The target is a bacteriocin immunity protein from Lactiplantibacillus, a type of protein that protects a bacterium from its own antimicrobial peptide. The site is a mostly helical surface where nonpolar side chains lie among polar and charged ones.

Target sequence: MTTTAADLLQAIDTAYNDAEIQAEPELKERLMTAAKQLGDKKDYHKVAAELSQALKYWGMAHLHGPKALDAVYEATIEASRGLAYQKPYSTPKKA

The starting binder is a helical miniprotein of 63 residues: SAARLAQLKGLLELNQIAFAIYADMLDELLRAGAPRGEIERTRGMVESTGRRIERLKRQIAAQ

This is the structural model for those sequences.
Amino acid sequence: MTTTAADLLQAIDTAYNDAEIQAEPELKERLMTAAKQLGDKKDYHKVAAELSQALKYWGMAHLHGPKALDAVYEATIEASRGLAYQKPYSTPKKA
Amino acid sequence: SAARLAQLKGLLELNQIAFAIYADMLDELLRAGAPRGEIERTRGMVESTGRRIERLKRQIAAQ
């Protein structure tokens, strides 16, 4: 029920298939790199943190990003929050 | 076209990664005796990803 490597990868896959993101070579490269790191069994919390940072810098350079990036960004935040603990029920973390 | 082929190969690579992760997840759920609904949902993800891989391979071969 919490964010996992599979949930992060599903968001990455959805974004990779998005037409606006396919038109952005830097975004495509970052998404594929993250997917490959997950496939190489890298720590998914660390993969999520690095991807989140890359998307933040990209978004700072662009006023309007593709909507599919919102789902990836949300998944990376959840994956980063799960570093210390993973639960079967949700716990509010943003408040 | 060359761009279409590259797109299909990228999608194939991503789906192969996902298949491996979902298969590991399913194995862990089975060993843990997880609830049947969770096992069935995860098995569905493995199966649907497998069908996508097969479809992508055919599309690549048709290029």

Every structure here is computed, and every verdict on binding is a prediction from a modelled interface, not a measurement. Substitutions are always in the binder, and each mutant is made from and compared with the incumbent, the best design so far.

What happens with Leu11 to Ile and Asp24 to Ile? Both sit in the binder's first helix, where Leu11 rests against target Tyr16 and Asn17, and Asp24 forms a salt bridge with target Lys41. Predicted binding is weaker. The mutant cannot be placed reliably on the target, so its contacts are unknown, though isoleucine could not keep the salt bridge.

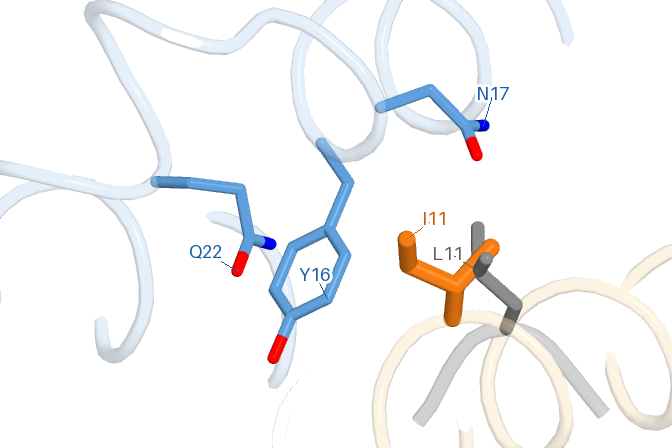
Leu11 to Ile beside target Tyr16, Asn17 and Gln22, with the old side chain gray, the new one orange and target residues blue. Dashes in these pictures mark polar contacts in a single prediction; the discussion ignores those that don't recur across predictions.

How do Gly10 to Ile and Tyr22 to Ile, also in the first helix, fare? Gly10 only grazes target Tyr16 and Met32, while Tyr22 lies against target Ala6 and Gln10. The predicted effect is negative. No dependable binding arrangement emerges; crowding at position 10 and loss of the aromatic ring are both possible causes.

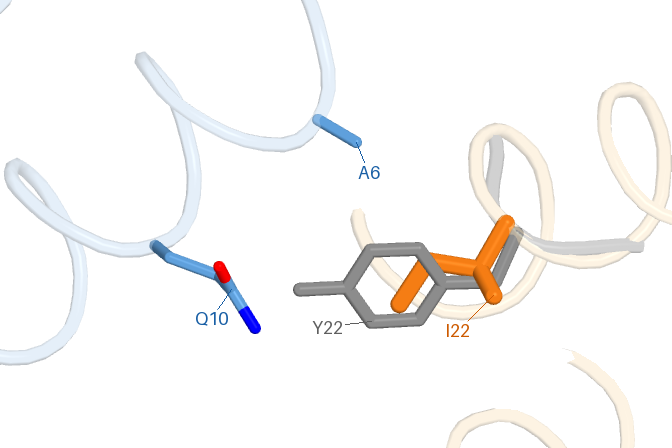
Tyr22 to Ile, overlaid on the incumbent's pose, near target Ala6 and Gln10.

What follows from Gln7 to Ile and Ile21 to Val? In the first helix, Gln7 touches target Gln22, and Ile21 meets target Ala6, Leu9 and Leu38. Predicted affinity is about the same, and the incumbent stays. Ile7 still touches target Gln22, Val21 meets target Met1 and Leu9, and binder Tyr22 also reaches that leucine. The new packing may offset what the shorter valine gives up.

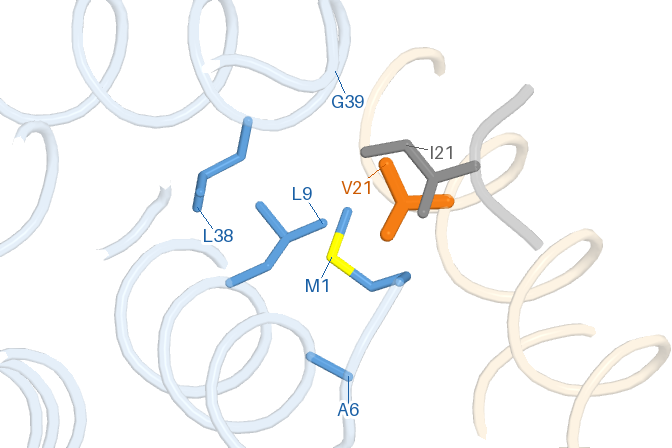
Ile21 to Val among target Met1, Ala6, Leu9, Leu38 and Gly39.

What do Tyr22 to Trp and Asp24 to Glu do? The tyrosine contacts target Ala6 and Gln10, and the aspartate pairs with target Lys41. Predicted binding is much stronger, and this mutant becomes the incumbent. Trp22 adds target Leu9 to the tyrosine's partners, while Glu24 keeps the salt bridge. Binder Gln7 and Arg41 gain hydrogen bonds to target Gln22 and Gln10 respectively, and binder Met25 reaches target Met1. The larger ring plausibly buries more nonpolar surface, although neither substitution is tested alone.

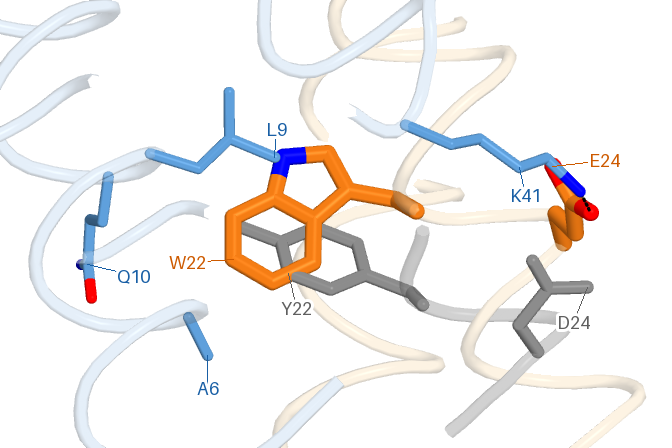
Tyr22 to Trp and Asp24 to Glu with target Ala6, Leu9, Gln10 and Lys41.

What about Leu11 to Phe, Glu13 to Lys and Ile17 to Asn, all in the first helix? Leu11 meets target Tyr16 and Asn17, Glu13 touches target Met32 and pairs with target Lys36, and Ile17 covers target Ala35 and Lys36. The modelled interface deteriorates sharply, leaving no trustworthy placement. Lys13 may repel the target lysine, and asparagine probably replaces nonpolar packing poorly.

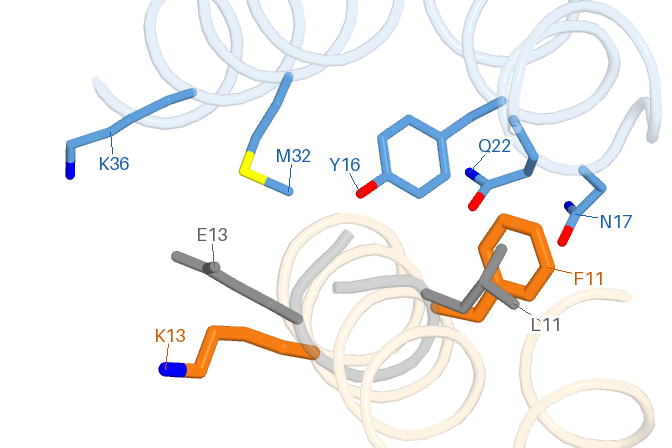
Leu11 to Phe and Glu13 to Lys near target Tyr16, Asn17, Met32 and Lys36.

How does the design respond to Trp22 to Val, Arg41 to His and Arg52 to His? Trp22 covers target Ala6, Leu9 and Gln10. From the second helix, Arg41 forms a salt bridge with target Asp7 and a hydrogen bond with target Gln10, while Arg52 pairs with target Asp13. Predicted affinity is lower. Val22 merely brushes target Ala6 and both salt bridges vanish. The shorter side chains apparently lose more than is recovered elsewhere, such as by a hydrogen bond from binder Asn15 to target Asp13.

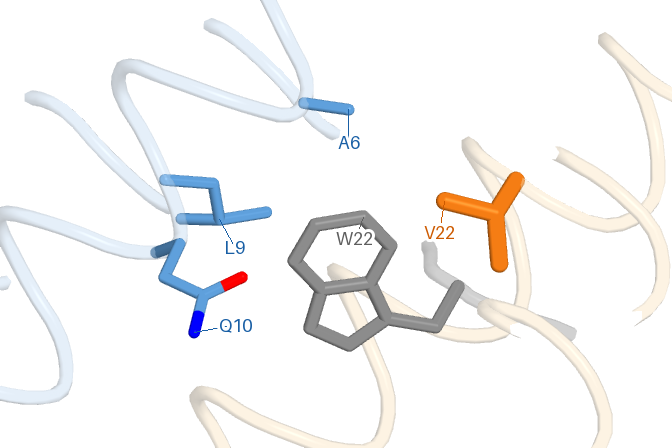
Trp22 to Val beside target Ala6, Leu9 and Gln10.

What is the effect of Arg41 to Val and Met45 to Gln, both in the second helix? Arg41 engages target Asp7 and Gln10, and Met45 leans on that same glutamine. The pair is expected to hurt. Val41 makes no lasting contact, Gln45 scarcely reaches target Gln10, and binder Trp22 loses its contact there too. The missing salt bridge and looser packing may both contribute.

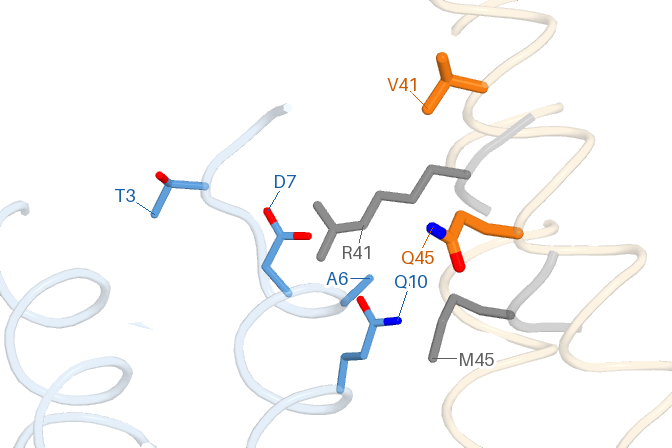
Arg41 to Val and Met45 to Gln near target Thr3, Ala6, Asp7 and Gln10.

What comes of Leu14 to Trp, Met45 to Asn and Arg52 to Asn? Leu14, midway along the first helix, sits among target Asp13, Tyr16, Met32 and Ala35; Met45 touches target Gln10, and Arg52 pairs with target Asp13. Predicted binding is weaker. Trp14 adds contact with target Ile12 and a hydrogen bond to target Asp13, but the asparagines hardly engage, and binder Arg41 loses its hydrogen bond. Losses along the second helix may mask any benefit of the ring.

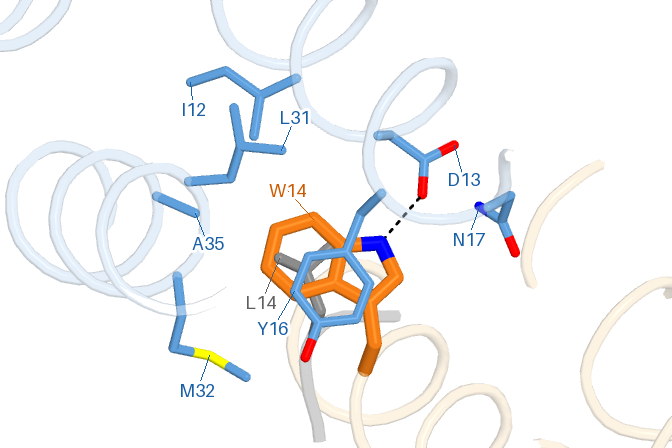
Leu14 to Trp among target Ile12, Asp13, Tyr16, Met32 and Ala35.

How do Leu14 to Gln and Ala18 to Leu compare with the incumbent? Leu14 contacts target Asp13, Tyr16, Met32 and Ala35, while Ala18, a turn along, just brushes target Leu9. The predicted effect is positive, and both substitutions carry forward. The binder shifts: Gln14 keeps target Tyr16 and Met32, Leu18 meets target Asp13 and Met32, and Trp22 hydrogen-bonds to that aspartate. Binder Ile21 and Met25 also gain packing, which may help outweigh contacts lost by binder Gln7, Leu11 and Glu13.

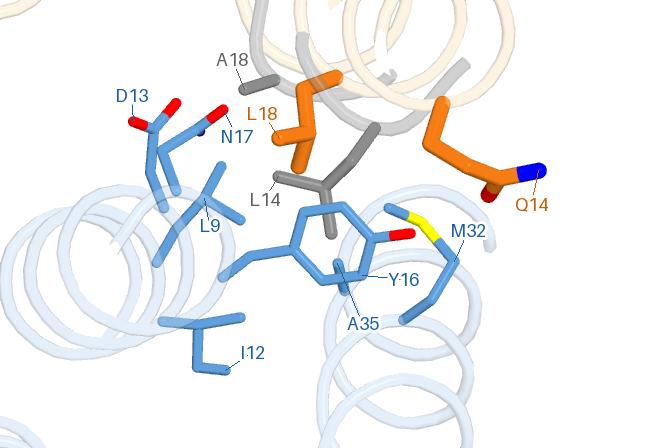
Leu14 to Gln and Ala18 to Leu with target Leu9, Asp13, Tyr16 and Met32.

What happens with Gln14 to Phe, Leu18 to Ala and Met45 to Ser? Gln14 touches target Tyr16 and Met32, Leu18 target Asp13 and Met32, and Met45 target Gln10. Predicted affinity is higher, making this the incumbent. The binder shifts again, and Phe14 nestles among target Ile12, Asp13, Tyr16, Met32 and Ala35. Ala18 has no stable contact, Ser45 hydrogen-bonds to target Gln10, and binder Glu13 regains its salt bridge to target Lys36. The phenyl ring seems to cover the surface that positions 14 and 18 previously shared, though its contribution is not isolated.

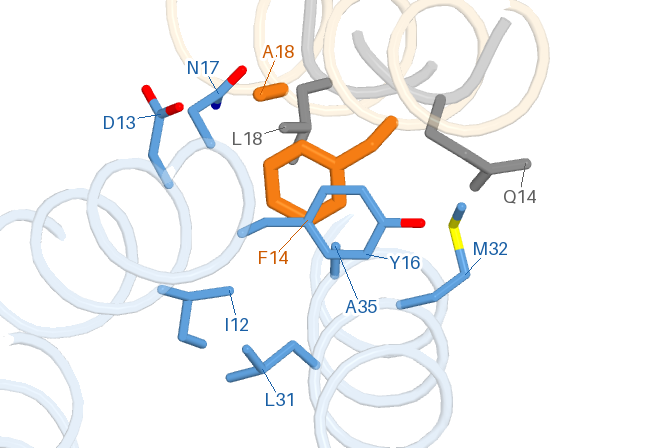
Gln14 to Phe and Leu18 to Ala among target Ile12, Asp13, Tyr16, Met32 and Ala35.

What do Phe14 to Arg and Met25 to Gln do? Phe14 occupies the patch around target Tyr16 and Met32, and Met25, late in the first helix, lies over target Met1, Ala6 and Leu9. Predicted binding is far weaker. Without a reliable model of the complex the cause is uncertain, but burying charged or polar groups against these largely nonpolar patches is probably costly.

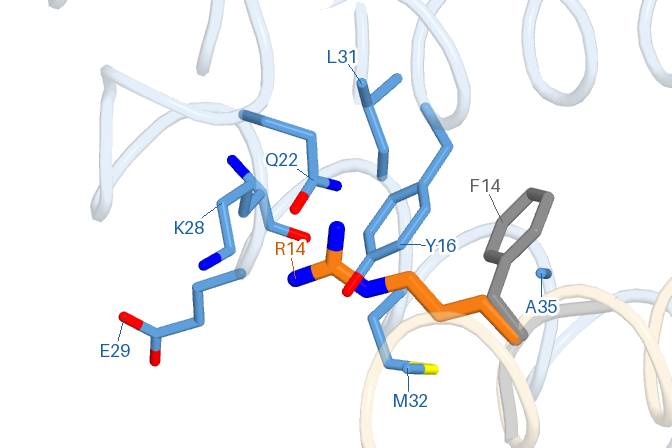
Phe14 to Arg, overlaid on the incumbent's pose, near target Tyr16, Leu31, Met32 and Ala35.

How does Gly10 to Ile fare together with Trp22 to Ile? The glycine skims target Tyr16 and Met32, and the tryptophan spans target Ala6, Leu9 and Gln10. The modelled interface deteriorates greatly. Ile22 retains only target Leu9, Ile10 hardly meets target Tyr16, and binder Glu13 loses target Met32. Binder Ala18 gains target Asp13, but that seems a poor trade for the broad ring.

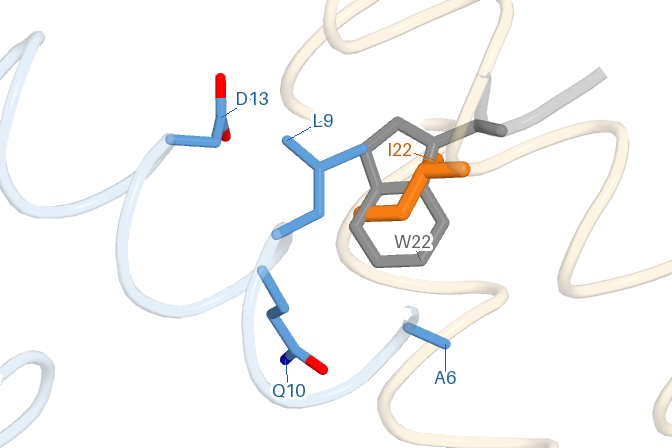
Trp22 to Ile beside target Ala6, Leu9, Gln10 and Asp13.

What follows from Met25 to Asp and Arg52 to Gly? Met25 covers target Met1, Ala6 and Leu9, while Arg52 pairs with target Asp13 and rests on target Asn17. The predicted effect is negative. Asp25 contacts only target Met1, hydrogen-bonding to its backbone, and Gly52 holds nothing. A new salt bridge from binder Glu28 to target Lys41 apparently cannot repay the lost packing and charge pairing.

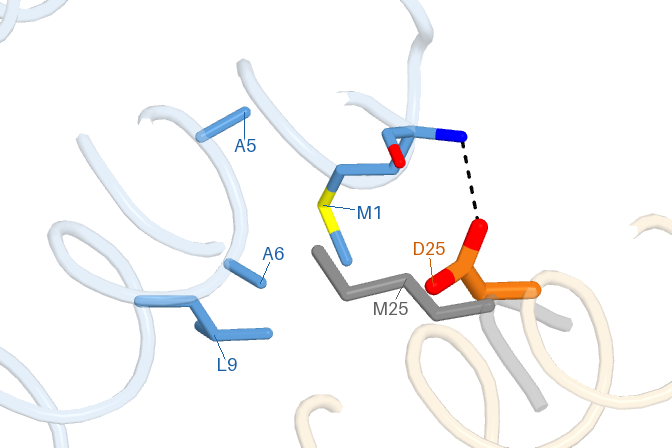
Met25 to Asp near target Met1, Ala5, Ala6 and Leu9.

What about Ile17 to Ala and Glu38 to Gln? Ile17 sits against target Ala35 and Lys36, and Glu38, in the second helix, hydrogen-bonds to target Thr3. Predicted affinity is much lower. Ala17 has no persistent contact, and Gln38 only grazes target Thr3. Alanine is probably too short to fill the isoleucine's space, though the lost hydrogen bond may matter too.

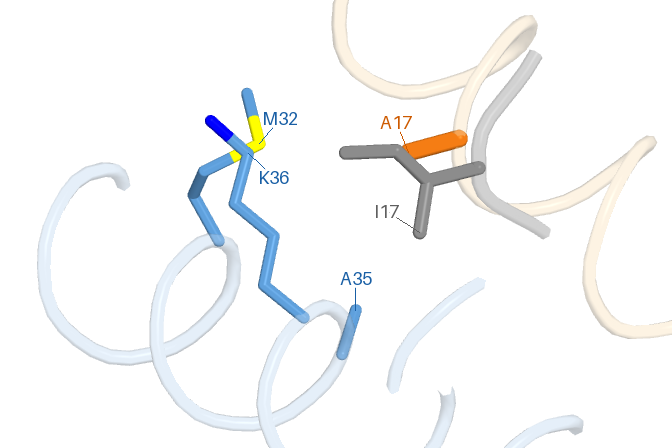
Ile17 to Ala beside target Met32, Ala35 and Lys36.

What results from Phe14 to Arg, Ile21 to Val and Glu38 to Pro? Phe14 fills the patch by target Tyr16 and Met32, Ile21 meets target Leu9, Leu38 and Gly39, and Glu38 bonds to target Thr3. The combination is expected to hurt badly, and its position on the target is unresolved. Since Val21 is tolerated in an earlier mutant, likelier causes are the charge at position 14 and proline's tendency to disturb helices.

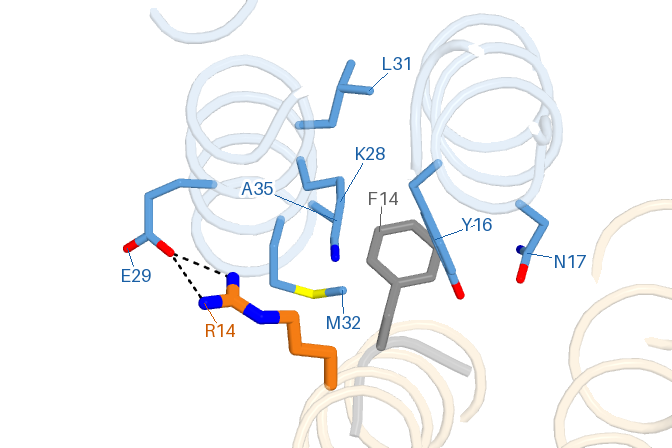
Phe14 to Arg near target Tyr16, Asn17, Leu31, Met32 and Ala35.

How do Glu38 to Ile and Arg52 to Glu affect the interface? Glu38 hydrogen-bonds to target Thr3, and Arg52 engages target Asp13 and Asn17. Predicted binding is weaker. Ile38 and Glu52 make only glancing contact with target Thr3 and Asn17 respectively. Isoleucine's side chain cannot hydrogen-bond, and the reversed charge probably turns attraction to the aspartate into repulsion.

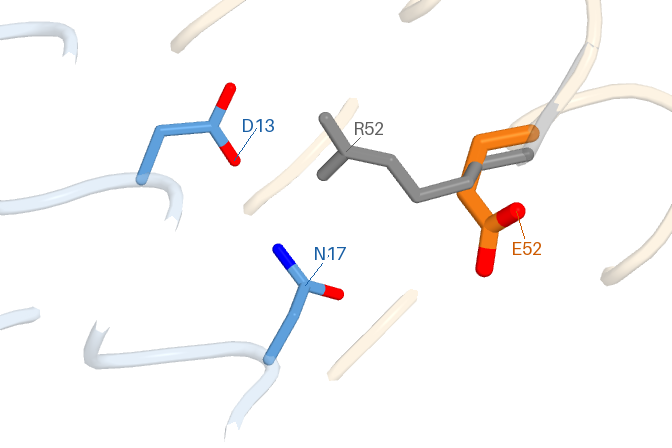
Arg52 to Glu beside target Asp13 and Asn17.

What comes of Gly10 to Met, Phe14 to Lys and Glu38 to Thr? Gly10 borders target Tyr16 and Met32, Phe14 presses against them, and Glu38 bonds to target Thr3. The predicted effect is strongly negative. No credible complex is available to explain it, but the result resembles those with arginine at position 14, suggesting that positive charge suits this patch poorly.

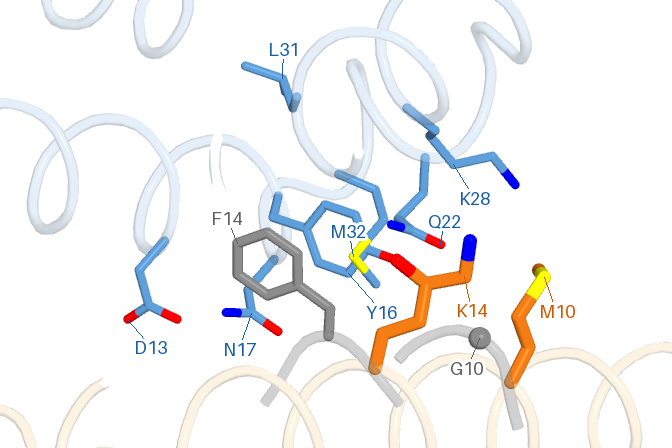
Phe14 to Lys and Gly10 to Met near target Asp13, Tyr16, Leu31 and Met32.

What happens with Leu11 to Thr, Met25 to Ile and Glu38 to Gln? Leu11 touches target Tyr16, Asn17 and Gln22, Met25 covers target Met1, Ala6 and Leu9, and Glu38 bonds to target Thr3. The modelled interface deteriorates. Gln38 preserves the hydrogen bond, but Thr11 keeps only target Tyr16, and Ile25 misses target Leu9. These shorter, beta-branched side chains probably lack the reach of those they replace.

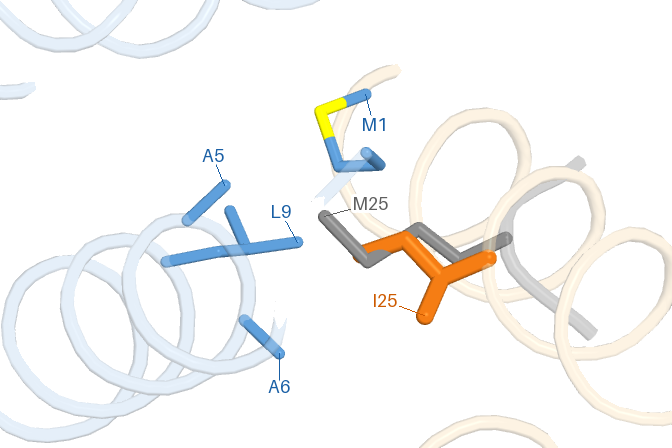
Met25 to Ile near target Met1, Ala5, Ala6 and Leu9.

The best design overall carries Leu14 to Phe, Tyr22 to Trp, Asp24 to Glu and Met45 to Ser. Its interface is modelled with confidence, and its predicted binding is much stronger than that of the starting design.

Final sequence: SAARLAQLKGLLEFNQIAFAIWAEMLDELLRAGAPRGEIERTRGSVESTGRRIERLKRQIAAQ

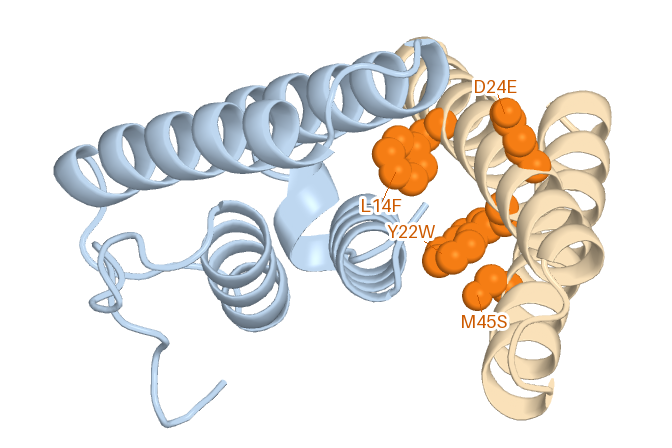
The whole final complex, with the target pale blue, the binder pale orange and side chains that differ from the start as orange spheres.

Against this target, the predictions favor a nonpolar stripe along the binder's first helix, anchored by aromatic rings: Phe14 on the patch around target Tyr16 and Met32, and Trp22 over target Ala6, Leu9 and Gln10. Binder Leu11, Ile17 and Met25 complete the stripe and appear to need their size and nonpolar character, while position 21 may accept valine as well as isoleucine.

Around that stripe, the predictions favor complementary polar groups: acids at binder positions 13 and 24 facing target Lys36 and Lys41, arginine at 52 facing target Asp13, and hydrogen-bonding side chains at 38 and 45 for target Thr3 and Gln10. They disfavor positive charge at binder position 14, smaller aliphatic residues at 22, small or polar ones at 17, polar ones at 25, added bulk at 10, and removal of Arg41 or Arg52. Because every mutant combines substitutions, these preferences are inferred from patterns across the series.